Target, a dinitrogenase iron-molybdenum cofactor protein from Candidatus Bathyarchaeota archaeon (possibly one domain of it): MGKKSLKIAVATVGNRGLEDEASPYFGKTKTFTIVTVTNGEIKDVKILQNPAATYEQGAGPVAVQLLAKEGVNLAVGGEIGPGASTLLDQHKIRHITAKPHTKVSEIVKKLLKEGIAST
Starting binder, a 65-residue minibinder: SDAEDLKKKFLKAYKAYLDAMIGDATEDDKDEAKAALIEITGEDPDKNFDKVLDKFFKLYKKLLS

Computed backbone of the complex, before any changes:
């Protein structure tokens, strides 16, 4: 049995974990909710406070760098700029959008059903 | 290629500077990254961070054309 682990970061509005909601913002979101999935099952939920939420400049790039240091494989959030996009590509972190205010649990469930690992 | 060499050099310095913005770098590491970004782009990230990336893209695009 091989261990297939995927870390999914969802840009979120609060600190409610799987019951939290997707933010309309990526770089200036209040938190990132990091969901670790192993063998198709949720194994861990971690909430990161985003220091970039109050930045005047560079929020997108800083947010991506934070997620890269956490070992994130897939980022889910709102619109991203060219700096964030460039760093996501460089770190091989895939990015998808989600409708704002969708529950984290629903986002993760949908991603698992749709085979997000089929790249 | 000259464009890929520029991109590698820039991204190394840019990521090192971002680590400093997060509080994850020594002062020496930040100073080194800042100096490299200024050398590559002519822009000081402490003074106008967003312009650093804008300048890199202009340089990179020019090398690709």
């Amino acid at each position: 049995m091989g261990k297939k682990s995927l870390k999914i970061a969802v840009a979120t509005v609060g600190n409610r974990g799987l019951e939290d909601e997707a933010s309309p913002y990526f770089g200036k979101t209040k938190t990132f909710t990091i969901v670790t999935v192993t063998n198709g099952e949720i194994k861990d939920v971690k909430i990161l406070q985003n220091p970039a939420a109050t930045y005047e400049q560079g929020a997108g790039p800083v947010a991506v760098q934070l997620l890269a240091k956490e070992g994130v494989n897939l980022a889910v959030g709102g619109e991203i700029g060219p700096g964030a996009s460039t760093l996501l590509d460089q770190h091989k972190i895939r990015h998808i959008t989600a409708k704002p205010h969708t529950k984290v649990s629903e986002i993760v469930k949908k991603l698992l059903k749709e085979g997000i690992a089929s790249t | 290629s000259d464009a890929e060499d520029l991109k590698k050099k820039f991204l190394k310095a840019y990521k090192a500077y971002l680590d400093a913005m997060i509080g994850d770098a020594t002062e020496d590491d930040k100073d080194e990254a800042k100096a490299a970004l200024i050398e590559i782009t002519g822009e000081d990230p402490d003074k106008n961070f967003d312009k650093v990336l804008d300048k890199f893209f202009k340089l990179y695009k020019k090398l690709l054309s």

The site on the target combined helical residues, running from Pro61 to Lys69 and from Pro82 to His91, with loop residues Pro51, Tyr55, Gln57 and Gly58. Much of it was apolar, but Gln57, Gln65, Lys69 and Gln90 offered polar or charged partners. In the starting model, the binder met this surface with its first and third helices. Leu11, Tyr14, Leu18, Met21 and Ile22 of helix 1 lay against the target's helices and Tyr55, while Phe49, Asp50, Leu53 and Phe57 of helix 3 covered Gln57, Gly58, Pro82 and Gly83. Binder Asp19 and Asp24 formed salt bridges with target Lys69. The structures were modelled, and whether a mutation strengthened, weakened or left binding unchanged was likewise decided by computation, not by measurement. All mutations below are in the binder, and each design is compared with the baseline, the best design up to that point.

The first design carried p.Lys15Ala and p.Met21Val, both in helix 1. Its predicted affinity fell sharply, and the baseline was kept. Lys15 had lain against target Leu87 and hydrogen-bonded Gln90; Met21 had covered Tyr55 and Val62, with its backbone hydrogen-bonded to Tyr55. The variant's placement was too uncertain to compare contacts. Both replacements are shorter, so lost reach may have contributed.

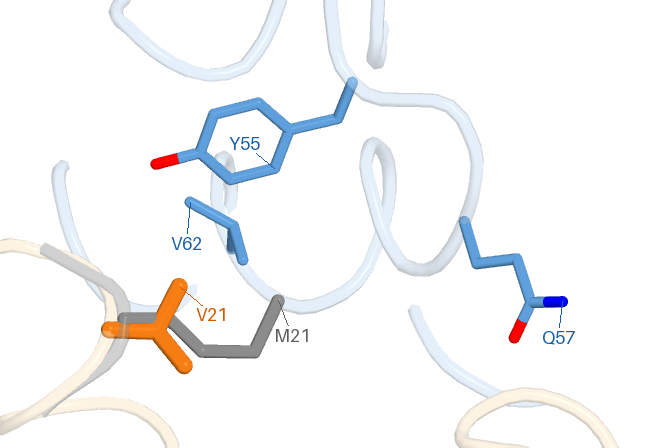
Close-up of p.Met21Val laid onto the earlier design's pose, with the old side chain gray, the new one orange and target residues Tyr55, Gln57 and Val62 blue. The close-ups each come from a single predicted structure, whose polar contacts are dashed; the text counts only contacts that most of the models share.

The next design combined p.Leu18Tyr and p.Ile22Asn, also in helix 1. It came out far behind in the prediction and was dropped. Leu18 had rested on target Pro61, Val62 and Gln65, and Ile22 on Val62, Gln65 and Leu66. No reliable pose emerged for the variant. A polar Asn facing Val62 and Leu66 was probably unfavorable, though the share owed to Tyr18 is unknown.

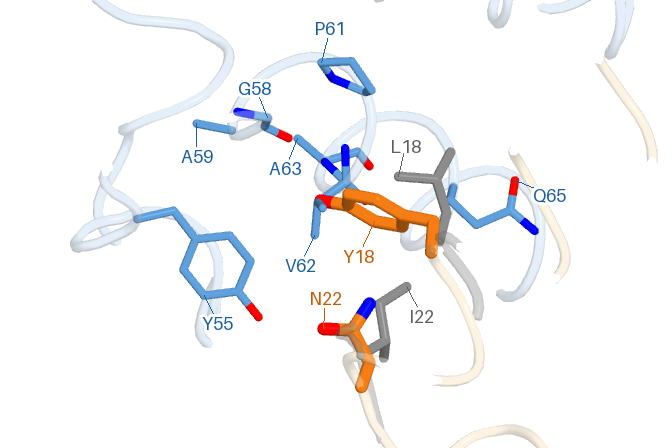
Close-up of p.Leu18Tyr and p.Ile22Asn laid onto the earlier design's pose, with target residues including Pro61, Val62 and Gln65.

Helix 1 then received p.Tyr14Ile and p.Met21Phe. The modelled interface improved, and both mutations entered the baseline. Tyr14 had covered target Pro61 and Leu87, whereas Ile14 only grazed Leu87. Phe21 kept the contacts with Tyr55 and Val62 and the backbone hydrogen bond to Tyr55. Elsewhere, binder Lys7 gained a hydrogen bond to Gln90, while Asp19 lost its salt bridge with Lys69. The aromatic ring of Phe21 may suit Tyr55 better, but the pair was not separated.

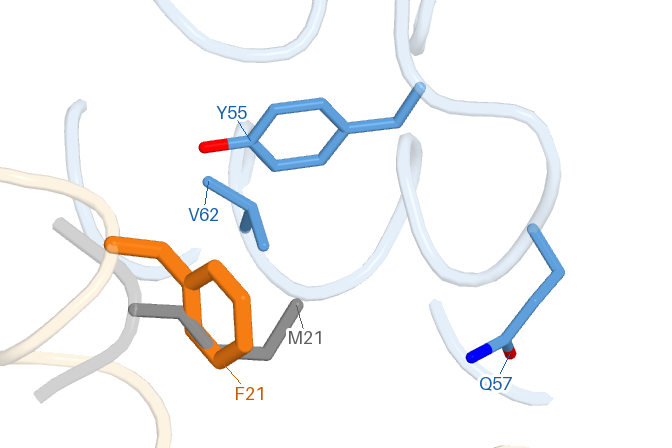
Close-up of p.Met21Phe with target residues Tyr55, Gln57 and Val62.

The following design paired p.Lys7Arg in helix 1 with p.Phe49His in helix 3. Predicted affinity dropped by a wide margin, leaving the baseline unchanged. Lys7 had hydrogen-bonded target Gln90, and Phe49 had covered Pro61 and Leu87 while its backbone hydrogen-bonded Gln57. The new pose was not trustworthy. His is more polar than Phe, a plausible handicap against Pro61 and Leu87.

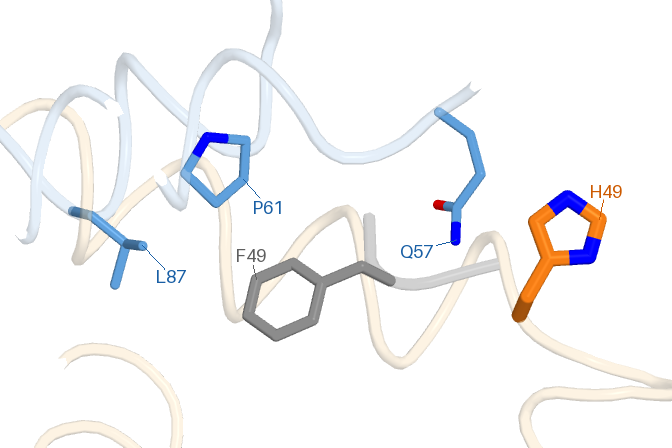
Close-up of p.Phe49His laid onto the earlier design's pose, with target residues Gln57, Pro61 and Leu87.

Next came p.Phe21Leu with p.Ile22Phe, at neighboring positions in helix 1. The design fell far behind in the prediction and was not carried forward. Phe21 had covered target Tyr55 and Val62; Ile22 had lain on Gln65, Leu66 and the side of Lys69. Without a dependable model, the altered contacts could not be read. Exchanging bulk between the two positions may have upset the fit at both.

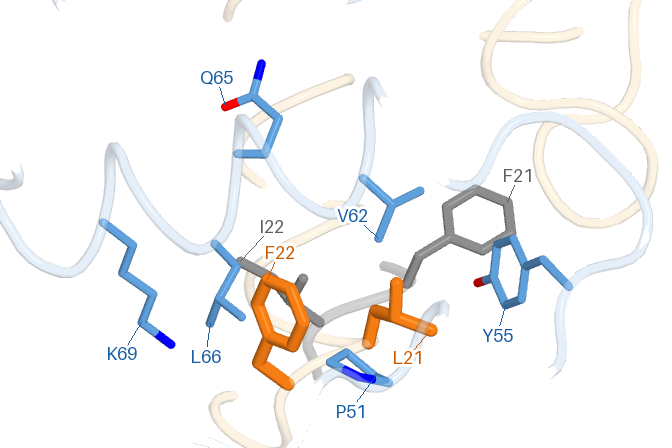
Close-up of p.Phe21Leu and p.Ile22Phe with target residues including Tyr55, Val62, Leu66 and Lys69.

A further design joined p.Lys7Arg to p.Lys47Arg, the latter in the loop before helix 3. The modelled interface deteriorated greatly, and the baseline stood. Lys7 had hydrogen-bonded target Gln90, while Lys47 had only skimmed Gln57. Both mutations preserved positive charge, so loss of charge cannot be the reason. The pose was too uncertain for the contacts to supply another.

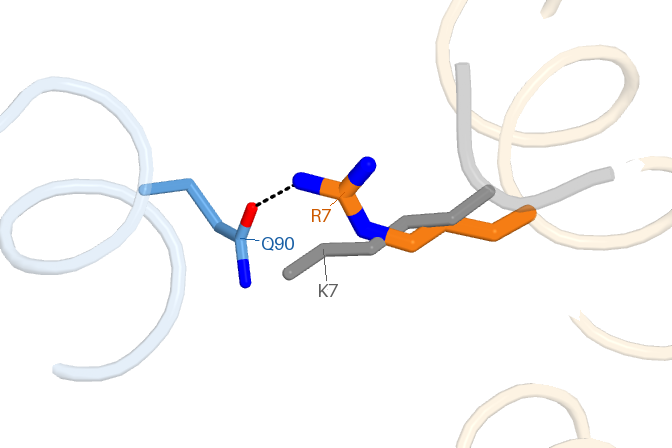
Close-up of p.Lys7Arg with target residue Gln90.

In the next design, p.Phe21Lys in helix 1 accompanied p.Asp46Glu in the loop before helix 3. Predicted affinity was much lower, and neither mutation was retained. Lys21 still touched target Tyr55 and Val62 and kept the backbone hydrogen bond to Tyr55; the backbone of Glu46 still bonded to Gln57. Farther away, Lys7 lost its hydrogen bond to Gln90, Leu53 its contact with Leu87, and Phe57 its contact with Gln90. Placing a charge beside Val62 was a likely cost.

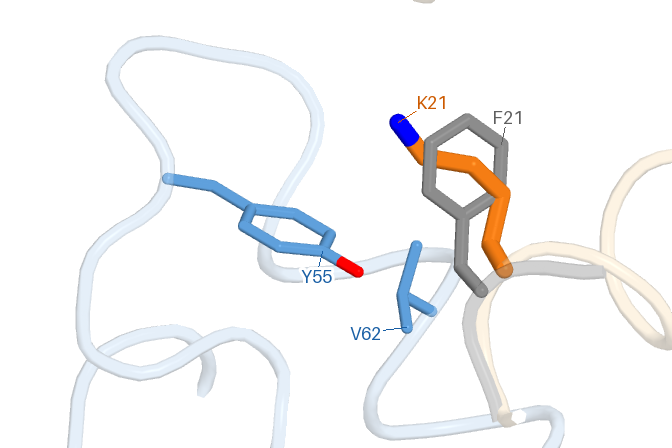
Close-up of p.Phe21Lys with target residues Tyr55 and Val62.

p.Lys15Thr in helix 1 was then tested with p.Leu53Gln in helix 3. This design ranked far behind in the prediction, so the baseline remained. Lys15 had merely grazed target Gln65, and Thr15 grazed Gln65 and His91. Gln53 kept contact with Gly83 but lost Leu87, consistent with its greater polarity. Phe49 also left Leu87 for Gln57 and Gly58, and the hydrogen bonds from Lys7 to Gln90 and from the Asp46 backbone to Gln57 disappeared.

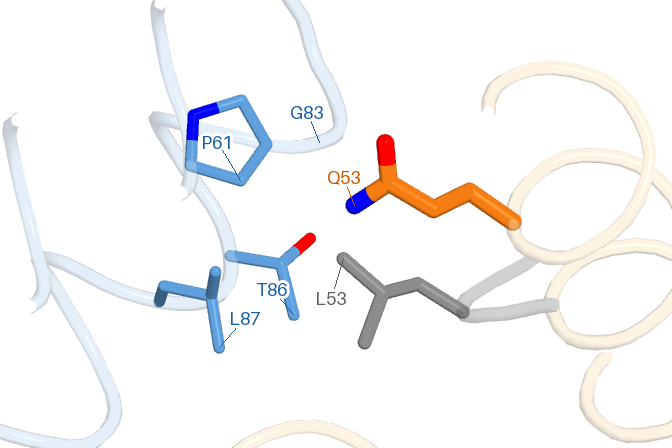
Close-up of p.Leu53Gln with target residues Pro61, Gly83, Thr86 and Leu87.

Another design combined p.Leu18Gln in helix 1 with p.Lys47Ser in the loop before helix 3. The modelled interface worsened markedly, and both mutations were discarded. Leu18 had covered target Pro61, Val62 and Gln65, while Lys47 had made only slight contact with Gln57. The variant had no reliable pose. Polar Gln18 was probably a poor match for Pro61 and Val62.

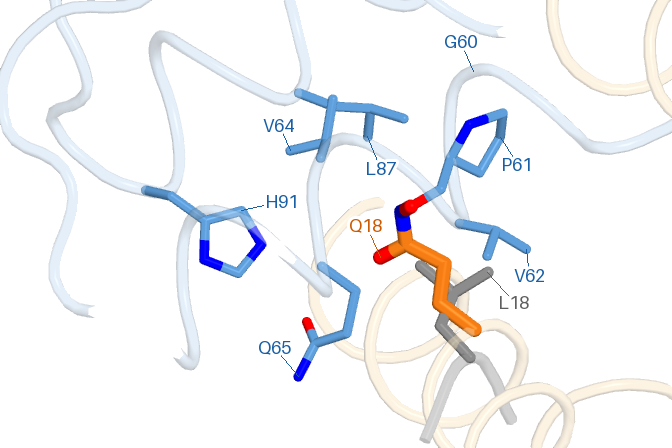
Close-up of p.Leu18Gln with target residues including Pro61, Val62, Gln65 and Leu87.

The design after that carried p.Ile14Phe in helix 1 and p.Leu53Glu in helix 3. It came out ahead in the prediction, and both mutations joined the baseline. Phe14 covered target Pro61 and Leu87, where Ile14 had only grazed Leu87. Glu53 gave up Leu53's packing on Gly83 and Leu87 for light contact with Pro61, Gly83 and Ala84. The whole pose shifted: Leu11 reached Thr86, and Lys15 lay against Gln65 and Leu87, but Lys7 lost its hydrogen bond to Gln90. The larger side chain at position 14 may have helped; the effect of Glu53 alone is unknown.

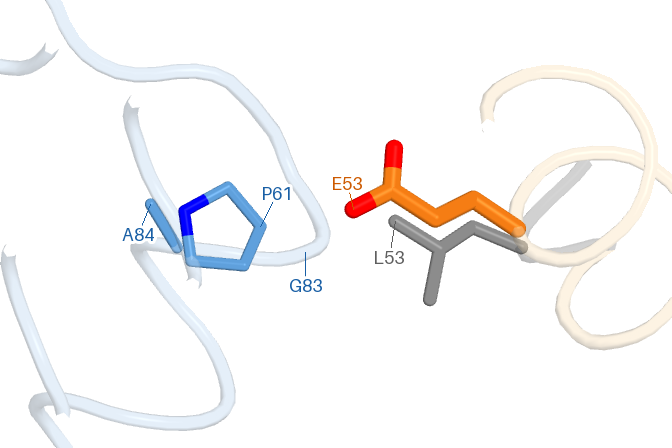
Close-up of p.Leu53Glu, the old binder laid onto the new pose, with target residues Pro61, Gly83 and Ala84.

p.Lys7Gln in helix 1 and p.Asp50Arg in helix 3 formed the next pair. Predicted affinity fell heavily, and the baseline was kept. Position 7 only brushed target Thr86 before and after. Asp50 had covered Gln57 and hydrogen-bonded it through both side chain and backbone; Arg50 retained only the backbone bond. Loss of those side-chain contacts, along with reversal of the charge, may explain part of the result.

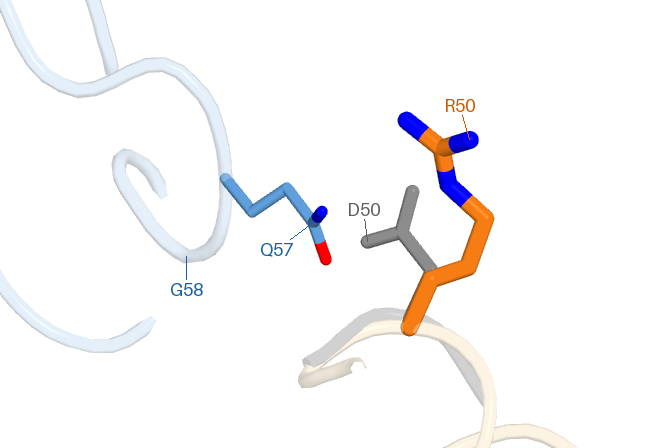
Close-up of p.Asp50Arg with target residues Gln57 and Gly58.

Two helix 3 mutations followed, p.Glu53Asp and p.Phe57Leu. The design trailed the baseline by a large margin in the prediction and was rejected. Glu53 had made light contact with target Pro61, Gly83 and Ala84, and Phe57 had covered Pro82 and Gly83. The variant's pose was unreliable. Leu57 lacks the aromatic ring that had faced Pro82, a possible weakness.

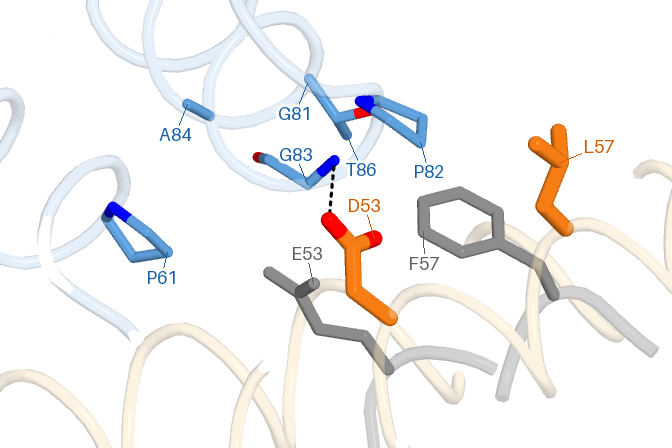
Close-up of p.Glu53Asp and p.Phe57Leu with target residues including Pro61, Pro82, Gly83 and Ala84.

The subsequent design held p.Asn48Asp, in the loop before helix 3, and p.Phe49Met, at the start of that helix. The modelled interface deteriorated severely, so neither mutation was adopted. Asn48 had hydrogen-bonded target Gln57, but Asp48 only grazed it. Met49 kept its backbone hydrogen bond to Gln57 and its contact with Gly58, yet lost packing on Gln57 and Pro61. Asp50 also lost a hydrogen bond to Gln57. Replacing the aromatic ring may have loosened this region.

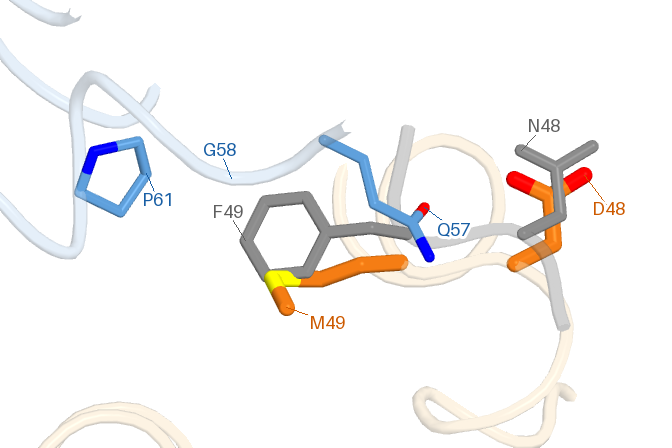
Close-up of p.Asn48Asp and p.Phe49Met with target residues Gln57, Gly58 and Pro61.

p.Asn48Asp was next combined with p.Asp29Glu in helix 2. Predicted affinity rose, and both mutations were carried forward. Asp48 hydrogen-bonded target Gln57, as Asn48 had, and position 29 had no steady target contact in either design. The contacts therefore do not account for the gain, nor do they show which mutation mattered.

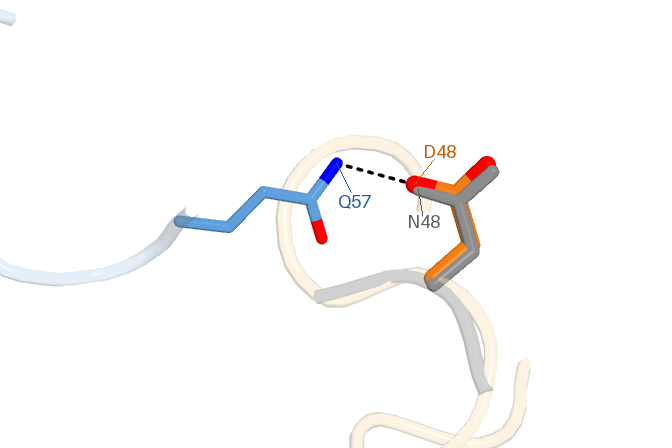
Close-up of p.Asn48Asp with target residue Gln57.

The baseline was then given p.Lys15Tyr in helix 1 and p.Phe49His in helix 3. The result was far lower predicted affinity, and the baseline did not change. Lys15 had hydrogen-bonded target Gln90 and lain against Gln65, Leu87 and Gln90. Phe49 had covered Gln57, Gly58 and Pro61. The pose could not be trusted, but Tyr15 removed a positive charge and His49 added polarity, and either may have been harmful.

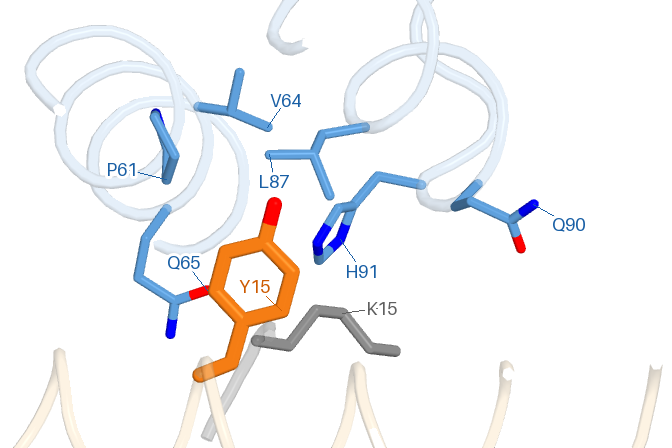
Close-up of p.Lys15Tyr with target residues including Gln65, Leu87, Gln90 and His91.

The next design carried p.Phe21Met in helix 1 and p.Leu64Gln near the end of helix 3. It fell behind in the prediction, by a clear but not large margin, and was set aside. Met21 still covered target Tyr55 and Val62 and regained a backbone hydrogen bond to Tyr55. Asp19 also regained its salt bridge with Lys69. Position 64 had no steady target contact in either design. These contacts do not explain the decline.

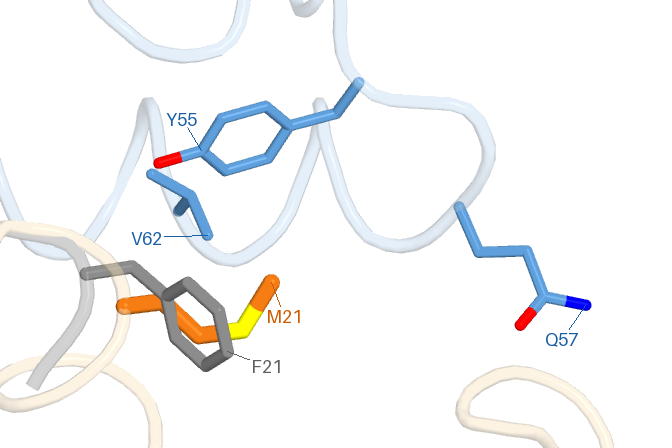
Close-up of p.Phe21Met with target residues Tyr55, Gln57 and Val62.

The best design was therefore the baseline that had gained p.Asp29Glu and p.Asn48Asp. Relative to the start, it carried p.Tyr14Phe, p.Met21Phe, p.Asp29Glu, p.Asn48Asp and p.Leu53Glu, and its predicted affinity was far higher.

Best design: SDAEDLKKKFLKAFKAYLDAFIGDATEDEKDEAKAALIEITGEDPDKDFDKVEDKFFKLYKKLLS

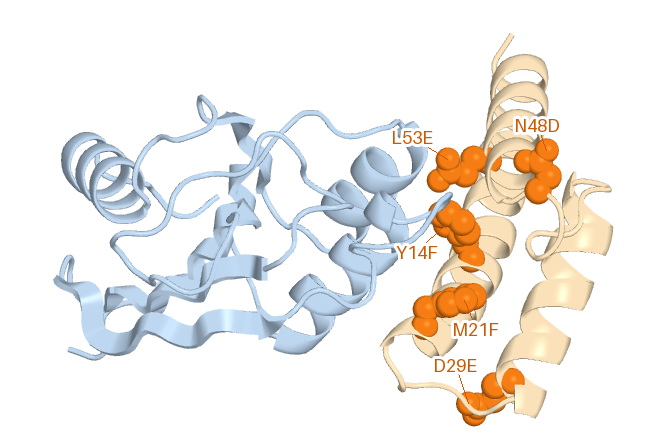
The whole complex, with the target pale blue, the binder pale orange and the side chains that differ from the start shown as orange spheres.

For this target, the predictions favored an apolar stripe along binder helix 1: Leu11 on target Thr86 and Gln90, Phe14 on Pro61 and Leu87, Leu18 on Pro61, Val62 and Gln65, Phe21 on Tyr55 and Val62, and Ile22 beside Gln65, Leu66 and Lys69. At position 21, every design that replaced Phe fell behind, although each also carried another mutation. Polar replacements at positions 18 and 22 are best avoided, and the bulkier Tyr18 and Phe22 also appeared only in losing pairs.

In helix 3, Phe49 and Phe57 are worth keeping as aromatic contacts with the Gln57–Pro61 and Pro82–Gly83 regions; His or Met at 49 and Leu at 57 all came in designs that lost ground. Polar contacts complete the site: Lys15 with Gln90, Asp24 with Lys69, and Asp48 and Asp50 with Gln57. Removing the charge at position 15 or reversing it at position 50 accompanied large predicted losses. Asp48 appeared in both a losing and a winning pair, so its value depends on context or on its partner. Glu53 was accepted alongside Phe14, while Gln53 and Asp53 were not favored in their own pairs. Lys7 is best left alone, although its contacts do not show why. Because the mutations were made in pairs, these preferences are guides for further designs, not isolated effects.